# Fitting a minibinder to a DNA specificity protein

How does a small protein cover a surface where oily side chains sit right beside charged ones? The hydrophobic groups favor burial, while the charges give up their water only at a cost. That is the problem posed by our target, a type I restriction modification DNA specificity domain-containing protein from Actinomycetes. Every structure and binding effect I describe is computed, not measured.

Here is the target: MSVLETLDFQPMLITDVFESMTASKAWYDKSKLCLSGVPVFPFVSRTKASNGVDSFCPRQDKAPEAGNAMTIGLDTQTIGYQPVPFYTSQNIQVLRHVRLNESNALVLSSLIQEQMGKFSWGGNGATLGRLKKTRIMVPALTAADGTIEADWDGMDRLGAELLDQVVTQTHSARETRLADDDTLPELRFEPMLIDELFIQHRGKQATRSDSGKTPYVVAASRHNSQVGFVDEQPLFPGKWLAMVNTGAGGVGYCTYQPVPFWGSNNVTALEPRYADASESALMFLAGCVRLQTFGKFSYGNIANMRRLGRTRIMVPVITNAEGEDVVDWEGMSAYGHALRVRVERAITPVLGSLS

And here is our starting binder, 82 residues long: MKRFERKQFRRALSEGPERKIYEKMKRGEPVTLQEYLQFSYMVDLLEQAINEAQEEGEEISEEDLELLADLQDLILDVAERF

Folding the sequences together gives this model.
């Protein structure tokens, strides 16, 4: 029986599901945004693309809205989930609840969007008054006192099931840039699931061999996780990542494997969904994975493939021509190249004087 | 990365542009996401250079292996707290 079939849907006002629905405190006319600085904050407008995200901007003089909110554009009836702090245009409602998360937001976005599609506005768009009177069919429970309350646990389970079913493969179309610059590119980071970037493959135990030629990658946080060789055909191609998924002291350690290898049963190989990913980009992503996974799993929170796939890591993104945020593969490649050049230039005068 | 002199990596850590990040990490002070990833990538470059030298038959000093291990422990300790 699917999670959906286990839930009791009842009509509730949007304002009864959420703890608050308020106008954004961090709004600007887009033309008046300060553009000096790193554009790390989503600017949410009435566009339907990218969960309402029109563009990105630097920090403004108003504090941004806190993340973990849903946004509704009154003019366009656009609904989005904003996981990180953000700014908005005028006429954006911000909806908050202490239980809101990325899983149940997927459910709530769909349910609100379904009801919003039923409005007839006579050319006026969604008014705040109409929004305050809008009921959505939402998973609900009857409390002991007879009141109807949103079933947040049910929405968590449904959202988790839906996220498990979503496979997102992102291909960026970008012009090739000349990568001979030691100036570090500006990168914009967004949370993405490991399963959105990689396909996971479990390793298998094998016996080391002095005569073997296939690198053996194991649960070790040293020497690129390699502890010798096996006399087997490689289990995995090169240019993948390897992550320690079990074993004492190393869970979450992630390395780039340049050549075909054999991963032990304590290793999960991460196949990049983007086939043309560069070594520099994959080495960068290994750091991103380590940052969010190393030391984060324990006996009570084991790093199985399902949990690893649902782990969010902060990765560079760029907006494509369709207005969608996709992984910034070229940006990571340029960043890695610039770091190499910068380090080499930092020490080259000394080398030049000695050679 | 073809060749990366380990002596110069030590010098970059003491005199180069990444010194401030390294010192923050050693003192247990917070670093930003980009500062962490910048430094972590440079440690990965050092490991890559050492691995390439070993594959070419070069003996790597115990001191250099200890430096790599110390830097790897440092970035992992920071990731754990992040």
């Amino acid at each position: 029986m699917s999670v959906l079939e286990t839930l009791d849907f009842q009509p509730m006002l949007i304002t009864d599901v959420f703890e608050s629905m308020t106008a954004s405190k961090a709004w600007y006319d887009k033309s008046k945004l300060c553009l000096s600085g790193v554009p790390v904050f989503p600017f949410v407008s009435r566009t339907k693309a990218s969960n309402g995200v029109d563009s990105f901007c630097p920090r403004q003089d108003k504090a941004p809205e806190a993340g973990n909110a849903m946004t509704i554009g009154l003019d366009t009836q656009t609904i989005g989930y904003q996981p990180v702090p953000f700014y908005t245009s005028q006429n954006i409602q911000v909806l908050r609840h202490v239980r809101l998360n990325e899983s149940n937001a997927l459910v709530l976005s769909s349910l609100i969007q379904e009801q919003m599609g039923k409005f007839s506005w006579g050319g006026n768009g969604a008014t705040l008054g109409r929004l305050k009177k809008t009921r959505i069919m939402v998973p609900a429970l009857t409390a002991a006192d007879g009141t109807i309350e949103a079933d947040w646990d049910g929405m968590d389970r449904l959202g988790a099931e839906l996220l498990d079913q979503v496979v997102t493969q992102t291909h960026s179309a970008r012009e090739t840039r000349l990568a001979d610059d030691d100036t570090l590119p500006e990168l914009r980071f967004e949370p993405m699931l490991i399963d959105e970037l990689f396909i996971q493959h479990r390793g298998k135990q094998a016996t080391r061999s002095d005569s073997g030629k296939t690198p053996y990658v194991v649960a070790a946080s040293r020497h690129n996780s390699q502890v010798g060789f096996v006399d087997e055909q490689p289990l995995f191609p090169g240019k993948w990542l390897a992550m320690v998924n079990t074993g004492a002291g190393g869970v979450g350690y992630c390395t780039y494997q340049p050549v075909p290898f054999w991963g032990s049963n304590n290793v999960t190989a991460l196949e990049p969904r983007y086939a043309d990913a560069s070594e520099s980009a994959l080495m960068f992503l290994a750091g991103c994975v380590r940052l969010q996974t190393f030391g984060k799993f324990s006996y009570g929170n084991i790093a199985n493939m399902r949990r690893l796939g649902r782990t969010r890591i902060m990765v560079p993104v760029i907006t494509n021509a369709e207005g969608e945020d996709v992984v910034d593969w070229e940006g990571m490649s340029a960043y890695g190249h610039a770091l190499r050049v910068r380090v080499e230039r930092a020490i080259t005068p000394v080398l030049g004087s000695l050679s | 990365m073809k060749r990366f002199e380990r002596k110069q990596f030590r010098r970059a850590l003491s005199e180069g542009p990444e010194r401030k990040i390294y010192e923050k990490m050693k003192r247990g002070e917070p670093v930003t996401l980009q500062e962490y990833l910048q430094f972590s990538y440079m440690v990965d470059l050092l490991e890559q250079a050492i691995n390439e030298a070993q594959e070419e038959g070069e003996e790597i000093s115990e001191e250099d292996l200890e430096l790599l291990a110390d830097l790897q422990d440092l970035i992992l300790d920071v990731a754990e707290r992040f």

The binder has four helices, and the third and fourth supply most of its initial contacts. Each candidate makes one swap in the working design, meaning the best binder so far.

## Along helices 3 and 4

We begin with A69W in helix 4, where alanine rests against the target's R222. This variant's engagement with the target likely intensifies. Tryptophan meets the same arginine, and its broad ring probably covers more of that long side chain than a methyl group can. A69W enters the working design.

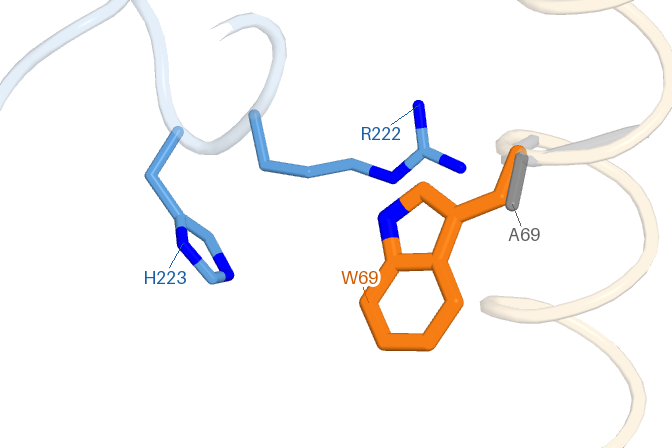
A69W near target R222 and H223, with the old side chain gray, the new one orange and target residues blue. Only one of the repeated predictions is pictured each time, with dashes for its possible hydrogen bonds; the discussion ignores those that don't recur across predictions.

Further along, E80Q neutralizes a glutamate that touches target G295 and hydrogen-bonds through its backbone to K296. The predicted verdict is an equivalent binder. Glutamine lies against target F294 instead, suggesting that the charge matters little here. We keep E80.

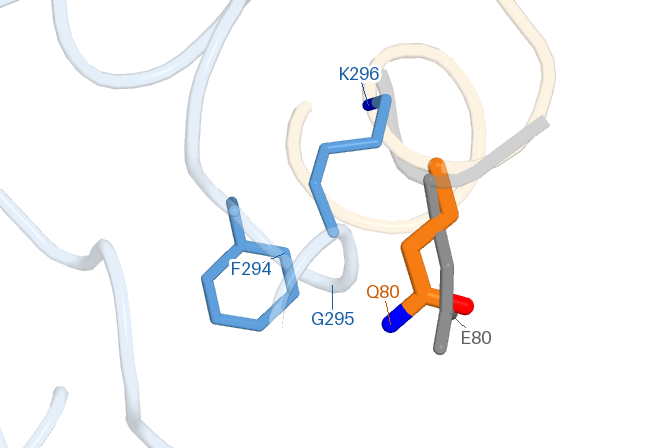
E80Q beside target F294, G295 and K296.

In helix 3, L33I moves the branch point of a leucine that contacts target F189 and M314. The swap leaves computed binding about the same. Isoleucine holds both partners and adds L291, while binder E80 loses its backbone bond to target K296. These changes may offset each other, and leucine stays.

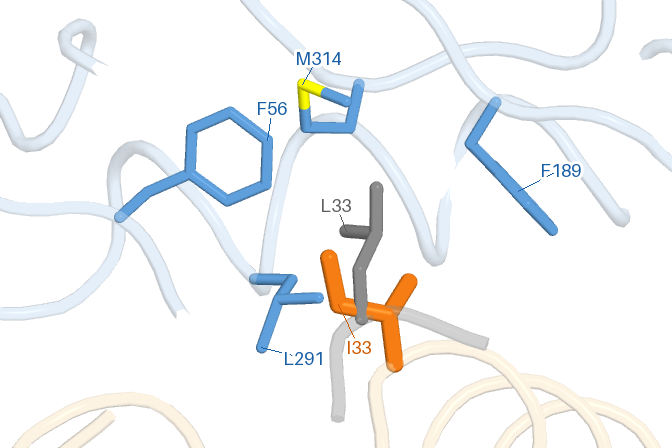
L33I among target F56, F189, L291 and M314.

S40E replaces a helix 3 serine that hydrogen-bonds to target R290. The binder bearing it is predicted to engage far less tightly than the working design, and it finds no reliable placement. An acid beside arginine sounds attractive, but glutamate may be too long here, or may repel binder D44, which pairs with R290 from the start.

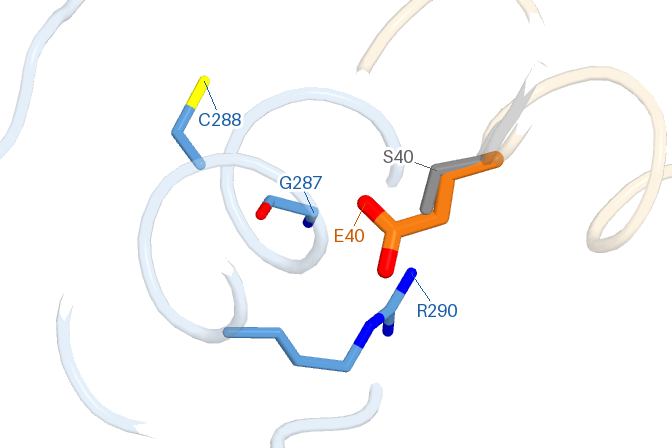
S40E overlaid on the earlier pose, with target G287, C288 and R290.

P30D changes a proline in the loop before helix 3 that has no lasting contact with the target. The resulting interface is likely on a par with the working design's. Aspartate finds no partner either, which may explain the indifference, and we retain proline.

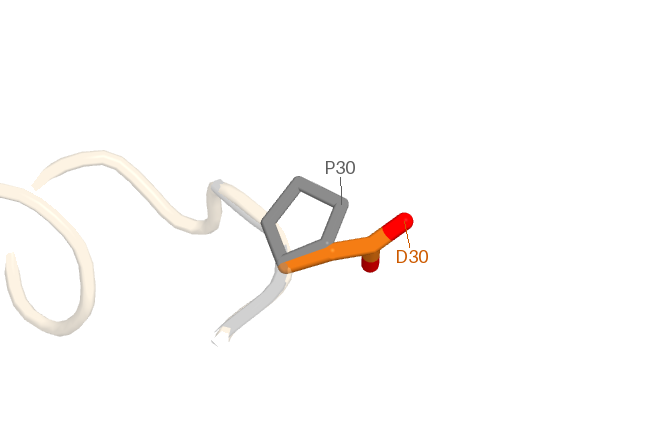
P30D, with no target residue near enough to draw.

Now consider Q34F, at a helix 3 glutamine that hydrogen-bonds to the backbone of target L187. Engagement likely fades sharply, and the modelled complex is too uncertain for us to read contacts. Phenylalanine cannot make that bond, and its rigid ring may also be hard to accommodate.

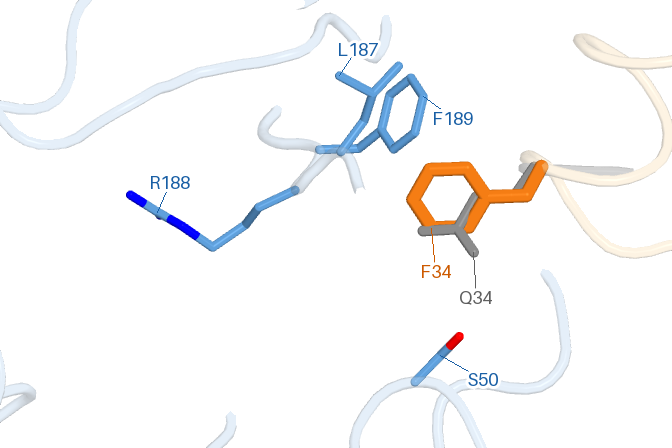
Q34F overlaid on the earlier pose, with target S50, L187, R188 and F189.

L76F enlarges a helix 4 leucine nestled against target Y253 and F294. Our computed verdict is a severely impaired binder, with no dependable bound arrangement. Aromatic neighbors do not guarantee room for another ring, and crowding is a plausible cause.

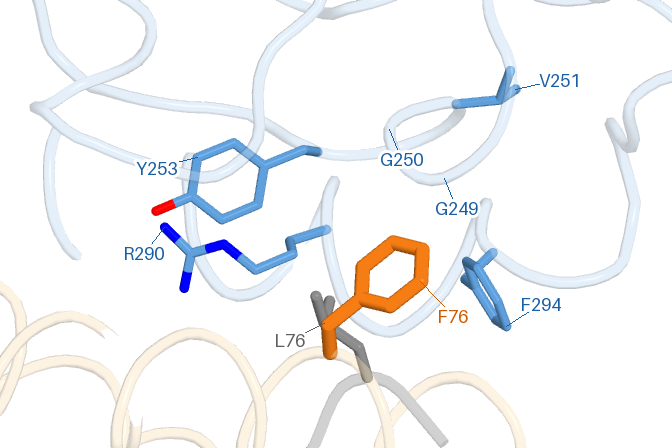
L76F with target G249, G250, V251, Y253, R290 and F294.

L46F makes the same exchange in helix 3, at a leucine without a steady target partner. It makes predicted binding weaker. The ring gains no partner itself. Elsewhere, binder L76 picks up target R290, while binder Q48 and E80 lose their packing against target M283 and G295, respectively. The effect seems indirect, perhaps transmitted through the binder's own core.

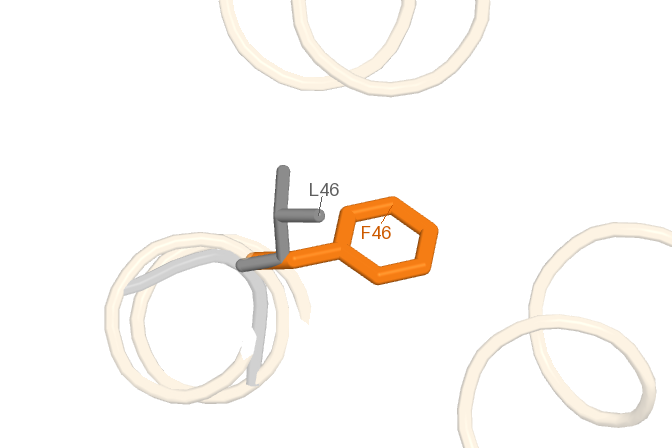
L46F, with no target residue within drawing range.

Back at the leucine touching target Y253 and F294, we try L76A. This binder is expected to hold less tightly than the working design. Alanine reaches only F294. Although binder F4 gains target V343, the binder's Q48 leaves M283 and its E80 loses the bond to K296. Taken with L76F, this suggests a space sized for leucine.

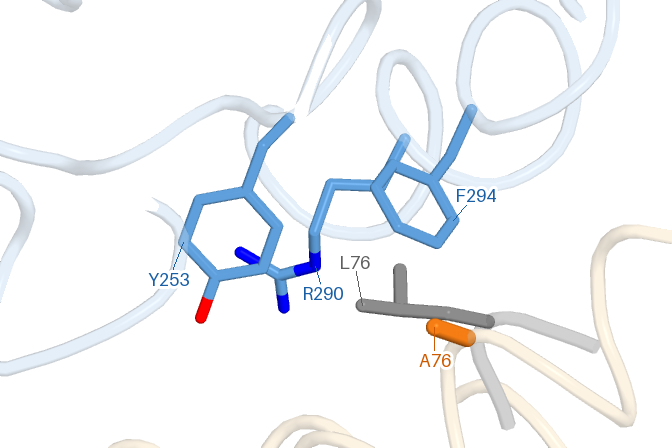
L76A beside target Y253, R290 and F294.

L45P alters a helix 3 leucine lying against target R340 and V343. The interface is likely far worse than the working design's, and no trustworthy pose emerges. Proline lacks both leucine's reach and the amide hydrogen a helix needs, so packing and backbone may suffer together.

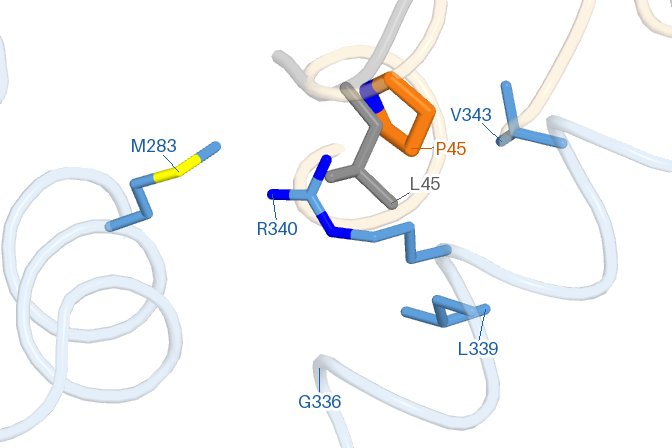
L45P overlaid on the earlier pose, with target M283, G336, L339, R340 and V343.

Q72M replaces a helix 4 glutamine that only grazes target S221, R222 and Y253. The variant's engagement likely fades. Methionine settles against Y253, but the binder shifts, so the new contact may come at the expense of the wider fit. Our working design still carries A69W alone.

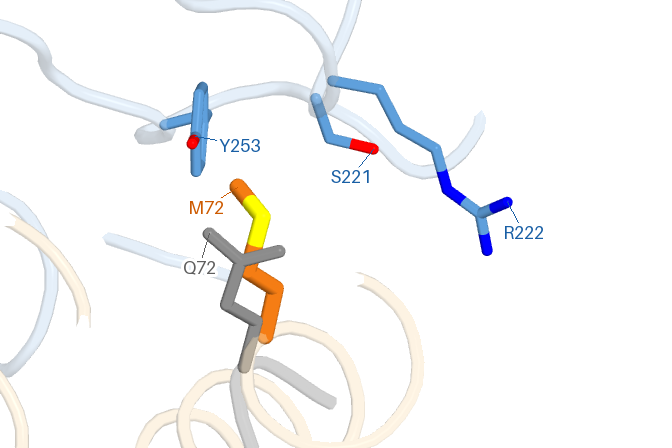
Q72M near target S221, R222 and Y253.

## The loop between helices 1 and 2

G16L puts a side chain on a loop glycine that has no consistent target contact. The predicted verdict is a greatly improved binder. Leucine lies across target R342, V343 and A346. The pose adjusts, bringing binder F9 against target I347 and binder A12 against A346 and I347, though binder E80 loses its backbone bond to K296. The leucine probably anchors this part of the binder to a largely hydrophobic stretch of target helix. We carry G16L forward.

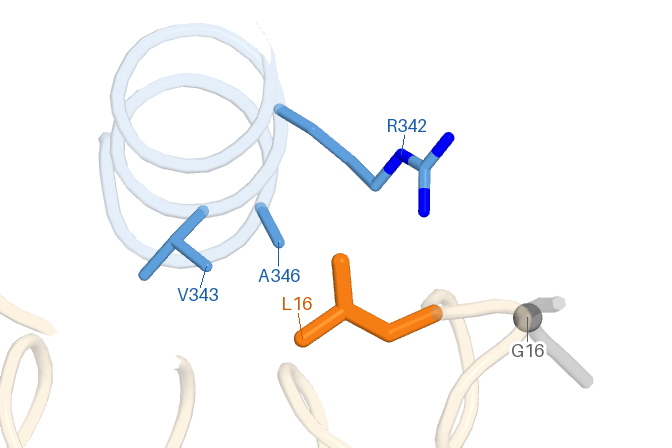
G16L with target R342, V343 and A346.

## The faces of helices 3 and 4

L45M revisits a leucine that now touches target M283, L339, R340 and V343. It makes modelled binding much weaker. Methionine retains only R340 and V343, and the binder moves. Its Y41 gains a hydrogen bond to target S280, but its F9 and Q48 lose I347 and M283, respectively. Since both proline and methionine fare badly, leucine's branched shape appears to matter.

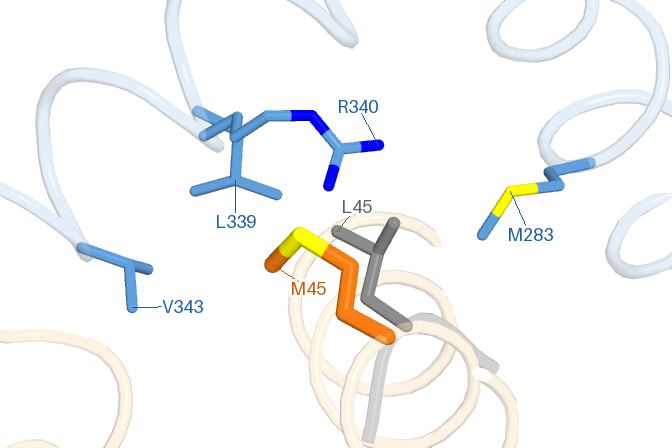
L45M among target M283, L339, R340 and V343.

D73A removes a helix 4 aspartate that forms a salt bridge with target R222. This binder is predicted to engage about as tightly as the working design. Alanine makes no lasting contact, so perhaps the bridge earns little more than it costs in displaced water. We keep D73.

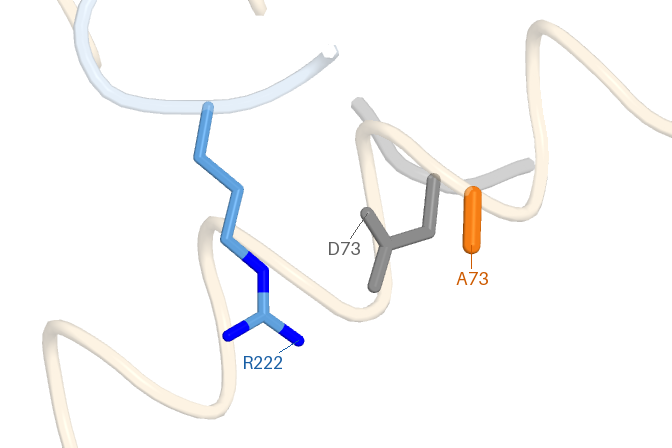
D73A beside target R222.

Q34W returns to a glutamine that now leans on target F189. The interface is likely worse than the working design's. Tryptophan touches target E186, L187, F189 and Y335, and the pose changes. Binder L33 gains target L291 and binder L76 gains R290, but binder E47 loses its hydrogen bond to the H223 backbone. As with phenylalanine, a bulky ring may disturb the binder's seating, even though contacts multiply here. Glutamine stays.

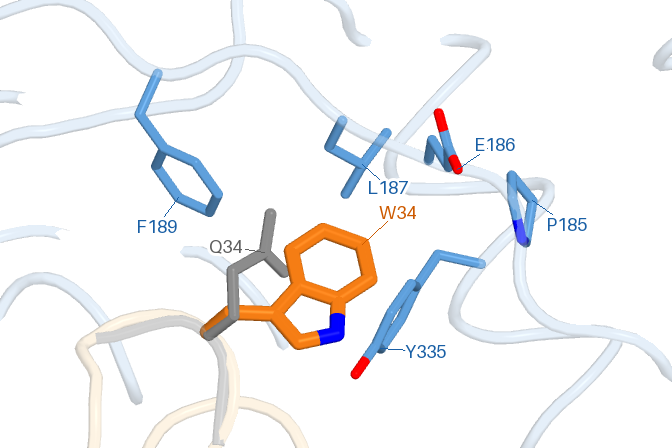
Q34W with target P185, E186, L187, F189 and Y335.

## The amino terminus and helix 1

F4M changes a phenylalanine in the opening loop that rests on target P349. Engagement likely remains steady. Methionine meets target L354 instead, apparently trading one hydrophobic contact for a comparable one, and the working design is unchanged.

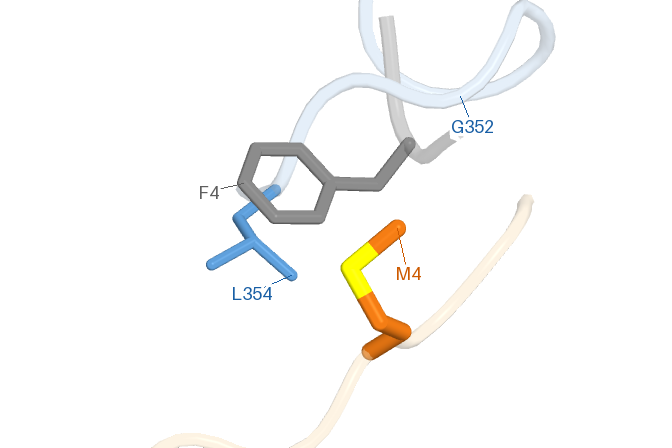
F4M near target G352 and L354.

Q8F replaces a helix 1 glutamine that has no steady target contact in the working design. The computed verdict is an improved binder. Phenylalanine takes over target I347 from binder F9 as the pose shifts. Binder F4 also reaches I347, while binder R3 touches target V84 and forms a salt bridge with E344. The ring plausibly covers this hydrophobic spot better and helps seat the terminus. We adopt Q8F.

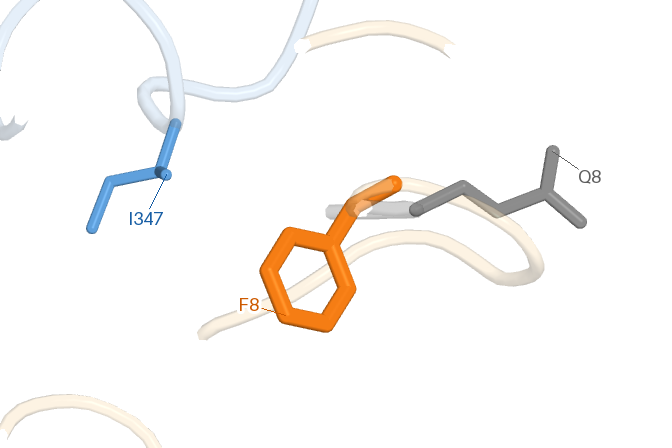
Q8F beside target I347.

## The whole interface

The best design overall carries Q8F+G16L+A69W. It is predicted to bind far better than the starting binder, and its interface is modelled with confidence.

Here is its sequence: MKRFERKFFRRALSELPERKIYEKMKRGEPVTLQEYLQFSYMVDLLEQAINEAQEEGEEISEEDLELLWDLQDLILDVAERF

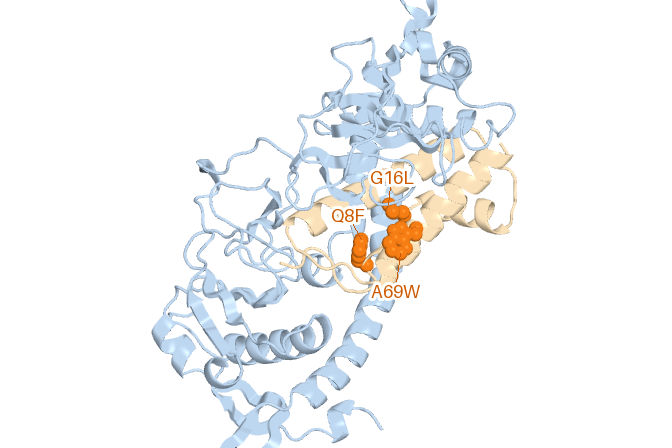
The final complex, with the target pale blue, the binder pale orange and the Q8F+G16L+A69W side chains as orange spheres.

So what does this target want? The predictions favor a closely fitted hydrophobic center, with binder L45 against target M283, L339, R340 and V343, and binder L76 against Y253 and F294. Binder position 33 accepts leucine or isoleucine. The binder's L37 and Y41 also pack around target F284, although no swap tests them.

Among polar positions, the predictions favor a small hydrogen-bonding serine at binder position 40, facing target R290, and glutamine over an aromatic ring at 34. The charges on binder D73 and E80 each appear dispensable.

The predicted gains come from larger nonpolar side chains around that center: phenylalanine at binder position 8 against target I347, leucine at 16 against R342 and A346, and tryptophan at 69 against R222. The same predictions argue against resizing the binder's L76, putting proline or methionine at 45, or introducing glutamate at 40, phenylalanine at 46 or methionine at 72. They favor preserving the central fit and extending the packing where the edges have room.